# Side-chain requirements of a nanobody against a Streptomyces activator domain

The target is a bacterial transcriptional activator domain-containing protein from Streptomyces.

Target sequence: MLLDDGDLDAAWREAIGRADDRQLQRLADLSRETRLVDALAVYLRLVGQLKEPTGDRVYERMARLLLDARACHRALGTEEEFTACLAALRTELKRRRKLMSILDRHGL

Starting nanobody, numbered sequentially along the chain: QVQLVESGGGLVQAGGSLRLSCAASGSVSNIVRVGWYRQAPGKQRELVAVIYPNGVTIYADSVEGRSTISSDNAKNTVYLQLSSLKPEDTAVYYCNALRLVRPGSNTVDSYWGQGTQVTVSS

Predicted starting complex, target first:
Amino acid sequence: MLLDDGDLDAAWREAIGRADDRQLQRLADLSRETRLVDALAVYLRLVGQLKEPTGDRVYERMARLLLDARACHRALGTEEEFTACLAALRTELKRRRKLMSILDRHGL
Amino acid sequence: QVQLVESGGGLVQAGGSLRLSCAASGSVSNIVRVGWYRQAPGKQRELVAVIYPNGVTIYADSVEGRSTISSDNAKNTVYLQLSSLKPEDTAVYYCNALRLVRPGSNTVDSYWGQGTQVTVSS
């Protein structure tokens, strides 16, 4: 079936299902050259988890993960999708002015 | 390989609605997302919306709040519902799919349909 999650690599799914956030980041970083789409999905999952907490450290980590996601999208030839995703994130979290400033400083 | 066929375009008055369909056939396993793009005369092709296997959707700013992308996975079809249409939405709308050559690969193939014309009159 179209867009069926069950078509994905079972070994990869099991590894990411067992991993905590630090292990997920490490798996994505180590796999970026060989599993580009899978690494991108992990980076975006981690960004999503950082939407609830606040603070400079959280915002800096979100920015770094977004830079990783952008690099993955660039390698896939899908940078427009990243631009749309970032615009949606900025709109959703617009009231967090410090986050907007931090994203600006990173060229996001 | 994957074939994509768009349908549902046409002429519509400003403020009206259309539902576009993208029917996929062939080797549809391992498609990692389907996107809708549009290209107006004299302009570059631009993203409209994307849908992923986990149900996540992304919309370009130009259509946010006026479009909904969805899928009927059993029918191998992705839909783009356009509402509150403006003359600026006049374009050929294209469906695009990215497919992993195999699970766990770093390589994707990109497939495009031939497009469906949407014309919005004022």

All structures and binding effects described here are computational predictions, not experimental measurements.

## 1. Asn54Leu

The CDR2 mutation Asn54Leu is predicted to stabilize the complex greatly and becomes the best design so far. Asparagine has no steady partner, whereas leucine packs against target Ile16. Binder Tyr52 gains target His73, and binder Pro53 trades target Leu3 for Val37 and Ala41. Some framework packing on target Leu2 disappears. The hydrophobic side chain probably helps seat CDR2 on the helices.

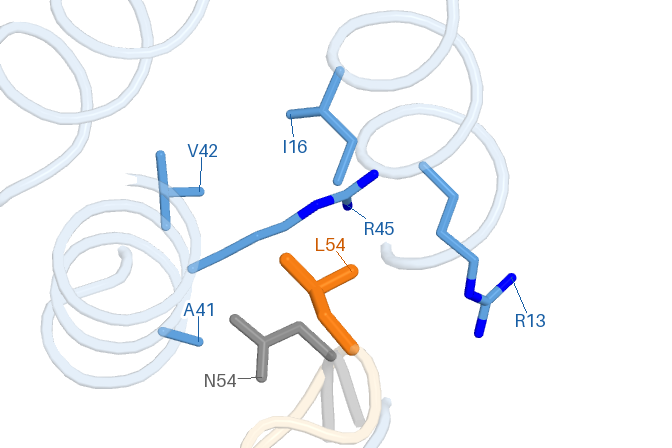
Asn54Leu, with the old side chain in gray, the new in orange, and target residues including Ile16, Ala41 and Val42 in blue. Here and below, any dashes link polar atoms that lie close in one sampled model; a bond that most other predictions lack is treated as absent in the text.

## 2. Val28Ile

Val28Ile, in CDR1, ranks about the same as the best design so far and is not kept. Either side chain only grazes target Met1 and Leu2, so the extra carbon apparently finds little to bury.

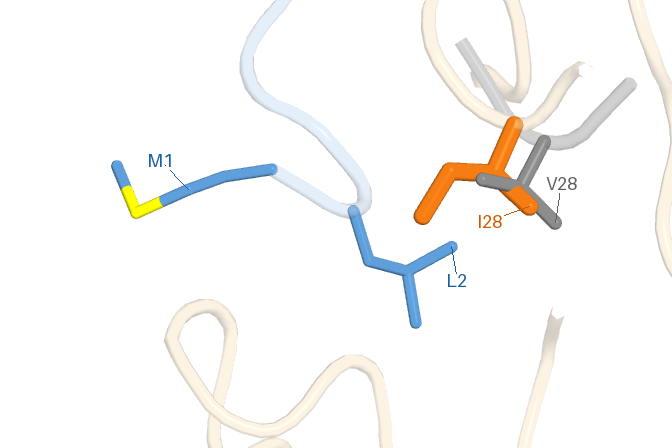
Val28Ile beside target Met1 and Leu2.

## 3. Pro53Lys

Pro53Lys, in CDR2, ranks far worse and is discarded. Proline packs on target Val37 and Ala41; lysine instead forms a salt bridge with target Asp38 but approaches the like charge of target Arg35. Binder Tyr52 also loses target His73. The ion pair seems a poor exchange for compact nonpolar packing.

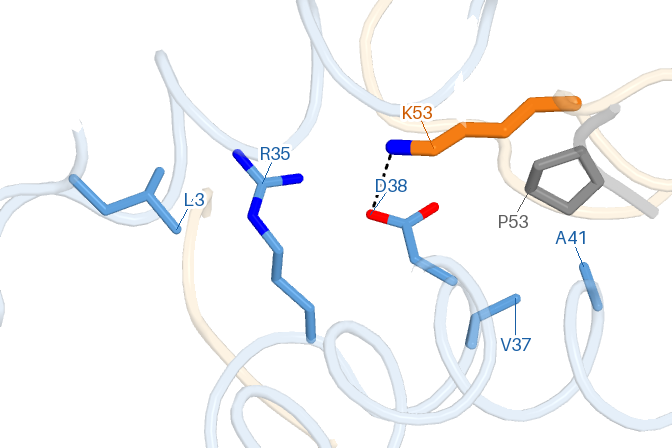
Pro53Lys with target Arg35, Val37, Asp38 and Ala41.

## 4. Val32Ile/Ile58Phe

Val32Ile/Ile58Phe is predicted to stabilize the complex and becomes the best design so far. In CDR1, Ile32 keeps target Val37 and adds Leu76. In CDR2, Phe58 keeps target Leu44 and Cys85 and adds Ala88. The pose shifts: binder Tyr52 moves its hydrogen bond from target Glu81 to His73, and binder Leu54 reaches target Arg45. Broader hydrophobic coverage plausibly explains the gain, though neither mutation is isolated.

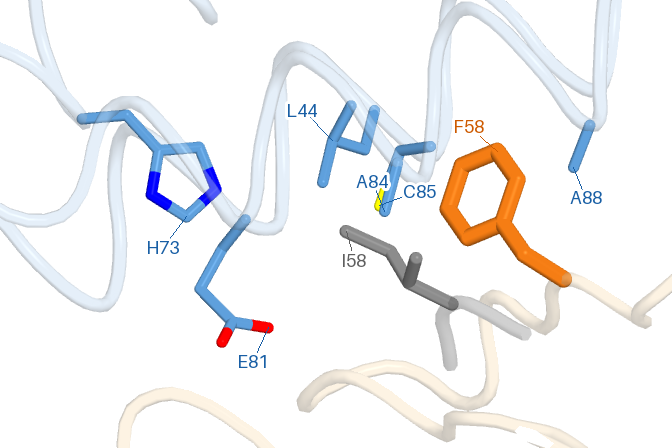
Ile58Phe with target Leu44, Cys85 and Ala88.

## 5. Arg33Lys/Val108Trp

Arg33Lys/Val108Trp ranks far worse and is dropped. In the best design so far, Arg33 in CDR1 forms a salt bridge with target Glu81, while Val108 in CDR3 rests on target Leu76 and Thr78. The variant has no reliable placement. Lysine's shorter reach, tryptophan's bulk, or both could be responsible.

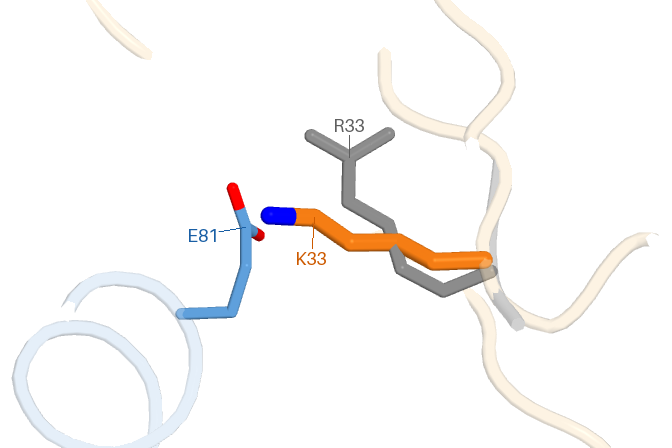
Arg33Lys laid onto the earlier pose, beside target Glu81.

## 6. Tyr52Phe

Tyr52Phe is predicted to destabilize the complex severely and is not retained. This CDR2 tyrosine packs among target Leu40, Leu44, His73 and Cys85 and hydrogen-bonds to His73. Phenylalanine lacks only the hydroxyl, yet its binding arrangement is uncertain, suggesting that the polar bond helps orient the ring.

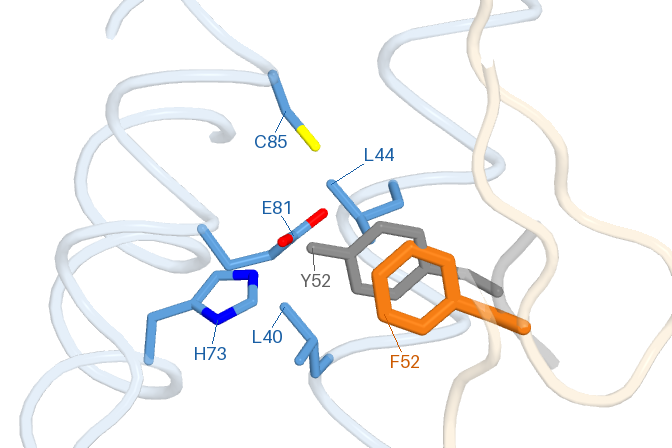
Tyr52Phe with target Leu40, Leu44, His73 and Cys85.

## 7. Ile32Val/Leu54Val

With Ile32Val/Leu54Val the design ranks far worse, and both are set aside. Binder Val32 holds target Val37 but loses Leu76. Binder Leu54 spans target Ile16, Ala41, Val42 and Arg45, whereas valine retains only Ile16. Both side chains appear to underfill their sites, but their shares of the loss cannot be separated.

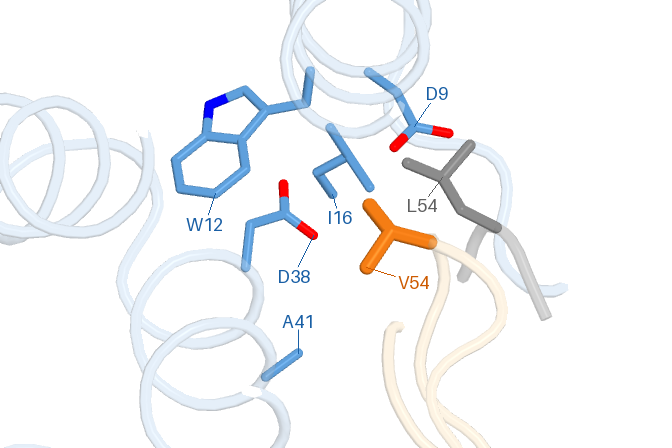
Leu54Val with target Trp12, Ile16 and Ala41.

## 8. Ile32Arg

Ile32Arg ranks worse and is not adopted. The binder's arginine keeps target Val37, forms salt bridges with Asp5 and Asp38, and hydrogen-bonds to the Leu3 backbone. However, it leaves target Leu76 and nears the positive Arg35, while binder Tyr52, Leu54 and Phe58 each lose some packing. The polar gains evidently do not repay these costs.

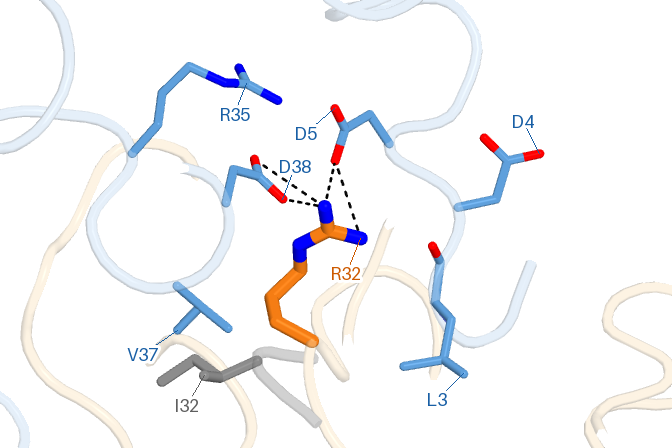
Ile32Arg with target Leu3, Asp5, Arg35, Val37 and Asp38.

## 9. Pro53Val

Pro53Val is predicted to destabilize the complex strongly and is discarded. Binder Pro53 now sits against target Ala41, and the valine variant cannot be placed with confidence. Since both nonpolar valine and charged lysine fare poorly here, proline's ring shape or its restraint of the CDR2 backbone may be what matters.

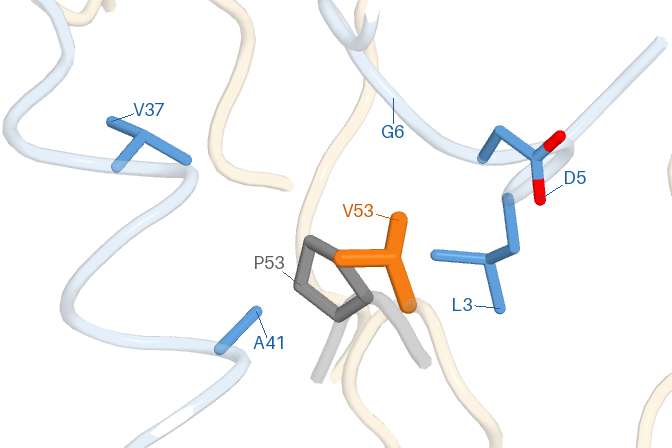
Pro53Val with target Val37 and Ala41.

## 10. Ile32Leu

Ile32Leu ranks far worse, so isoleucine stays. Leucine retains target Leu76 but loses Val37; binder Tyr52 also loses target Leu40, and binder Leu100 loses target Leu76. The isomers differ in branching rather than size, which suggests that isoleucine's shape lets it bridge Val37 and Leu76.

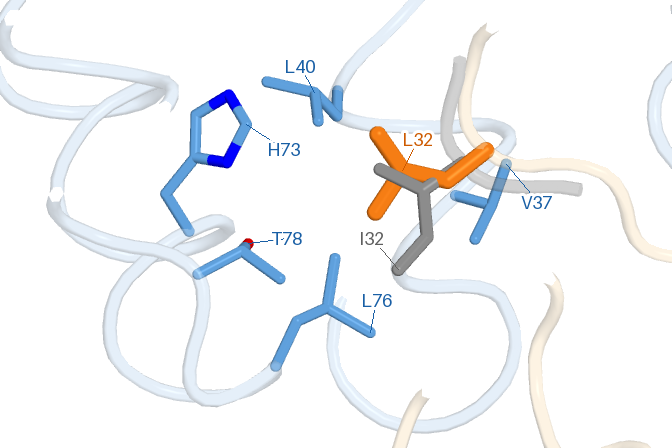
Ile32Leu with target Val37, Leu40 and Leu76.

## 11. Leu98Phe

The CDR3 mutation Leu98Phe ranks far worse and is left behind. Leucine packs against target Glu81, the salt-bridge partner of binder Arg33. Phenylalanine yields no dependable model of the interface, perhaps because its rigid ring fits poorly beside that pair.

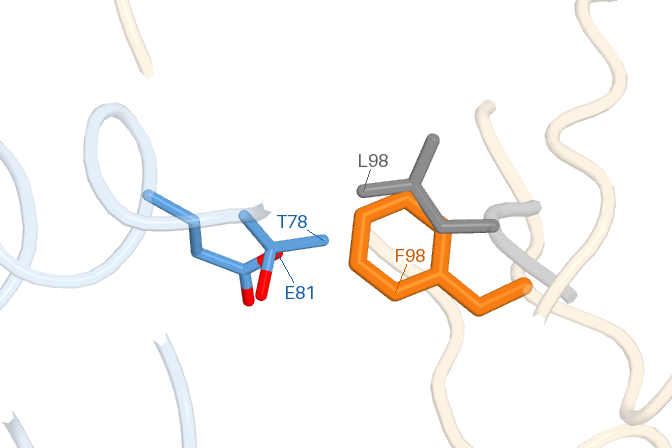
Leu98Phe near target Thr78 and Glu81.

## 12. Leu54Ala

Leu54Ala is predicted to cause a large destabilization and is not kept. The binder's position becomes uncertain, and a methyl group is presumably too small to replace leucine's packing on target Ile16, Ala41, Val42 and Arg45. This agrees with the poor result of the pair containing Leu54Val.

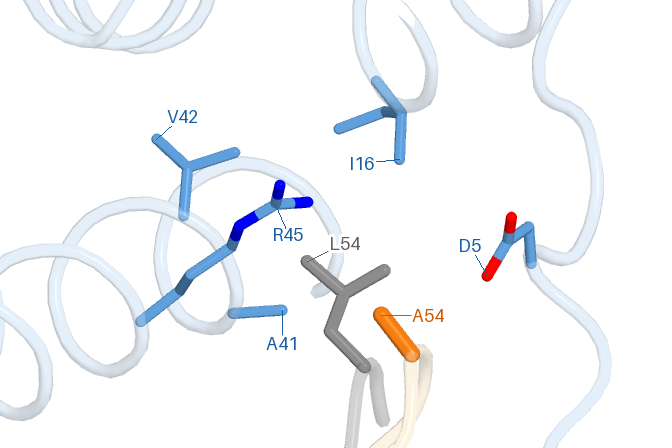
Leu54Ala with target Ile16, Ala41, Val42 and Arg45.

## 13. Tyr52Phe/Val56Leu

Tyr52Phe/Val56Leu ranks far worse and is dropped. It removes the hydroxyl that bonds to target His73 and enlarges the CDR2 valine lying on target Leu44 and Arg45. No trustworthy arrangement emerges. Tyr52Phe alone has a similar effect, so Val56Leu offers no rescue, but its own effect remains unknown.

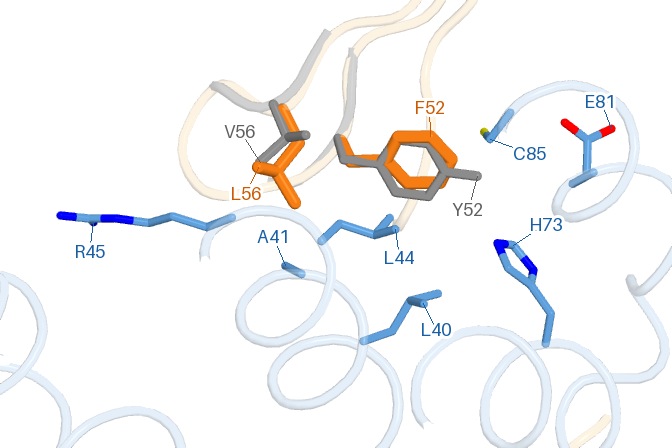
Tyr52Phe/Val56Leu laid onto the earlier pose, with target Leu40, Leu44, Arg45 and His73.

## 14. Leu98Asn

Leu98Asn is predicted to destabilize the complex greatly and is discarded. Asparagine could in principle hydrogen-bond to target Glu81, on which the binder's leucine packs, but the interface is left poorly defined. Together with the phenylalanine result, this suggests a need for both leucine's shape and its nonpolar character.

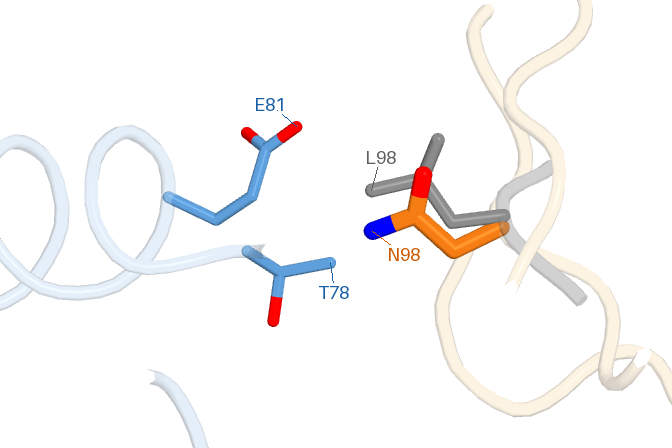
Leu98Asn near target Thr78 and Glu81.

## 15. Asn30Asp/Ile31Leu

The CDR1 pair Asn30Asp/Ile31Leu ranks far worse and is not retained. Position 30 has no steady target partner before or after, and position 31 loses only a faint touch on target Val37. These contacts do not explain so large a decline. Binder Ile32 and Leu100 both lose target Leu76, hinting at an indirect effect on the loops.

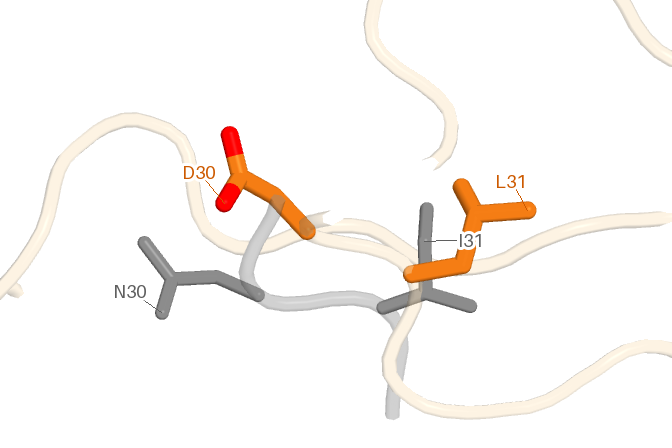
Asn30Asp/Ile31Leu, with no target residue close enough to be drawn.

## 16. Tyr59Gly/Leu100Pro

Tyr59Gly/Leu100Pro leaves predicted stability essentially unchanged, and the best design so far stands. Position 59 in CDR2 only brushes target Ala88 with either residue. In CDR3, Pro100 keeps target Val37 but gives up Leu76. Unless the mutations offset each other, neither the tyrosine ring nor that Leu76 contact contributes much.

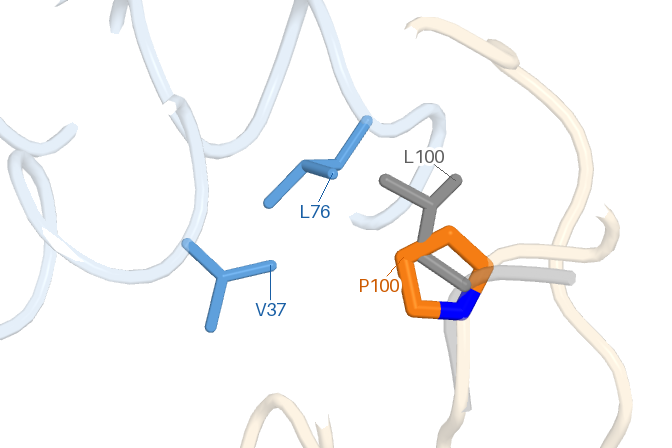
Leu100Pro with target Val37 and Leu76.

## 17. Leu54Arg

Leu54Arg ranks far worse and is set aside. It replaces the binder leucine covering target Ile16, Ala41, Val42 and Arg45, and the variant has no convincing placement. A positive charge is probably ill suited to this largely hydrophobic patch bordered by another arginine.

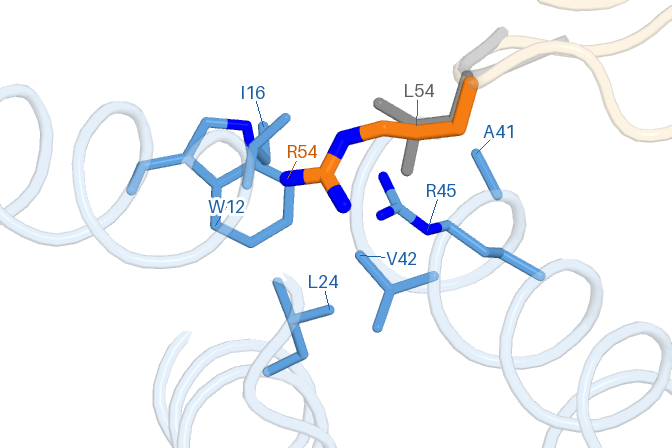
Leu54Arg laid onto the earlier pose, with target Ile16, Ala41, Val42 and Arg45.

## 18. Ile31Gln/Leu100Phe

Ile31Gln/Leu100Phe is predicted to destabilize the complex substantially and is dropped. Where binder Ile31 only grazes target Val37, glutamine packs on Arg35 and Val37 and hydrogen-bonds to Asp38 and the backbone of Leu36 and Val37. Binder Phe100 leaves target Val37 and Leu76 for Glu33, Thr34 and Leu36.

The pose shifts, costing binder Ile32 its hold on target Leu76 and binder Tyr52 its bond to target His73. The new contacts seem to come at the expense of central ones, though neither mutation can be blamed alone.

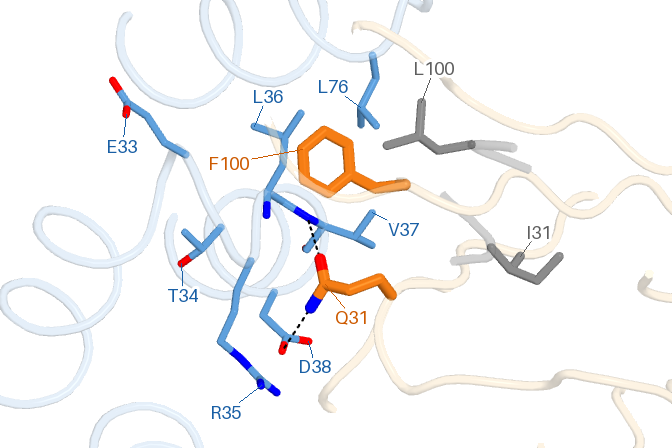
Ile31Gln/Leu100Phe with target Glu33 through Asp38 and Leu76.

## 19. Val56Ile/Leu100Val

Val56Ile/Leu100Val ranks about level with the best design so far and is not adopted. Binder Ile56 keeps target Leu44 but loses Arg45, and binder Val100 keeps target Val37 but loses Leu76. Binder Phe58 also loses target Leu44. New hydrogen bonds from binder Asn73 and Asn106 to the target backbone may compensate.

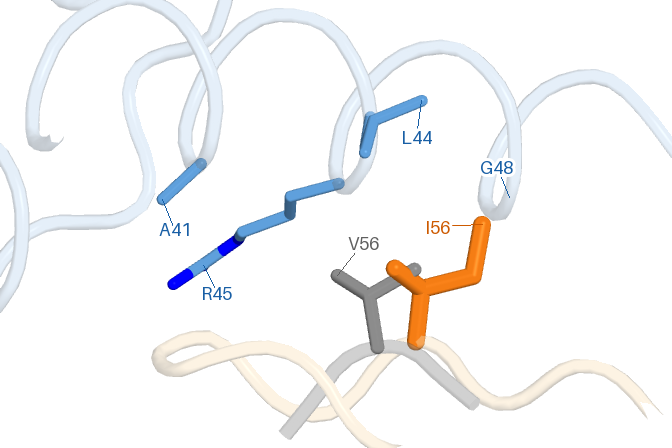
Val56Ile with target Leu44 and Arg45.

## What the predictions favor for this target

The best design overall comes from step 4. It carries Val32Ile/Asn54Leu/Ile58Phe, ranks far better than the starting nanobody, and has a confidently predicted interface.

Final sequence: QVQLVESGGGLVQAGGSLRLSCAASGSVSNIIRVGWYRQAPGKQRELVAVIYPLGVTFYADSVEGRSTISSDNAKNTVYLQLSSLKPEDTAVYYCNALRLVRPGSNTVDSYWGQGTQVTVSS

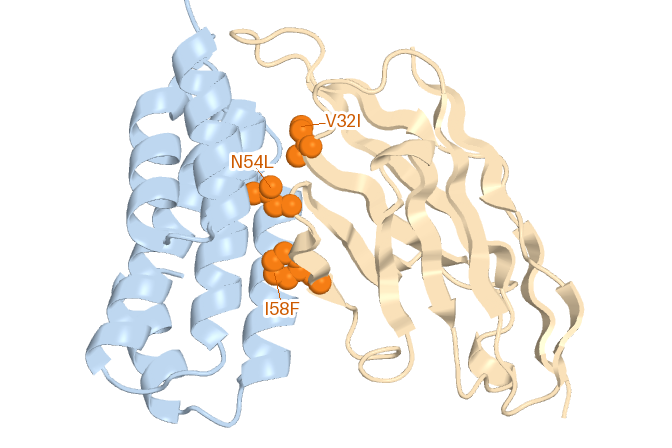
The final complex, with the target in pale blue, the binder in pale orange and the mutated side chains as orange spheres.

The predictions favor closely fitted hydrophobic side chains on the target's helices, largely from CDR2. Binder position 54 prefers leucine over asparagine, alanine or arginine for the patch around target Ile16, Ala41 and Val42. Position 53 prefers proline against target Ala41, and position 52 needs tyrosine's hydroxyl, modelled as bonding to target His73. Binder Phe58 covers target Leu44, Cys85 and Ala88, although its benefit is seen only together with Val32Ile.

Outside CDR2, the models favor binder Ile32 bridging target Val37 and Leu76, and binder Leu98 against target Glu81. The binder's Arg33 salt bridge to Glu81 and Val108 packing on Leu76 and Thr78 are best preserved, though they are tested only jointly. Binder positions 28, 56, 59 and 100 tolerate some changes without gain, the latter three in paired mutations.

The predictions disfavor shortening Leu54, placing positive charge at binder positions 32, 53 or 54, and gaining polar contacts at the expense of central packing. Even conservative changes such as Ile32Leu and Tyr52Phe carry large predicted penalties, so exact shape and hydrogen-bonding ability appear to matter alongside hydrophobicity.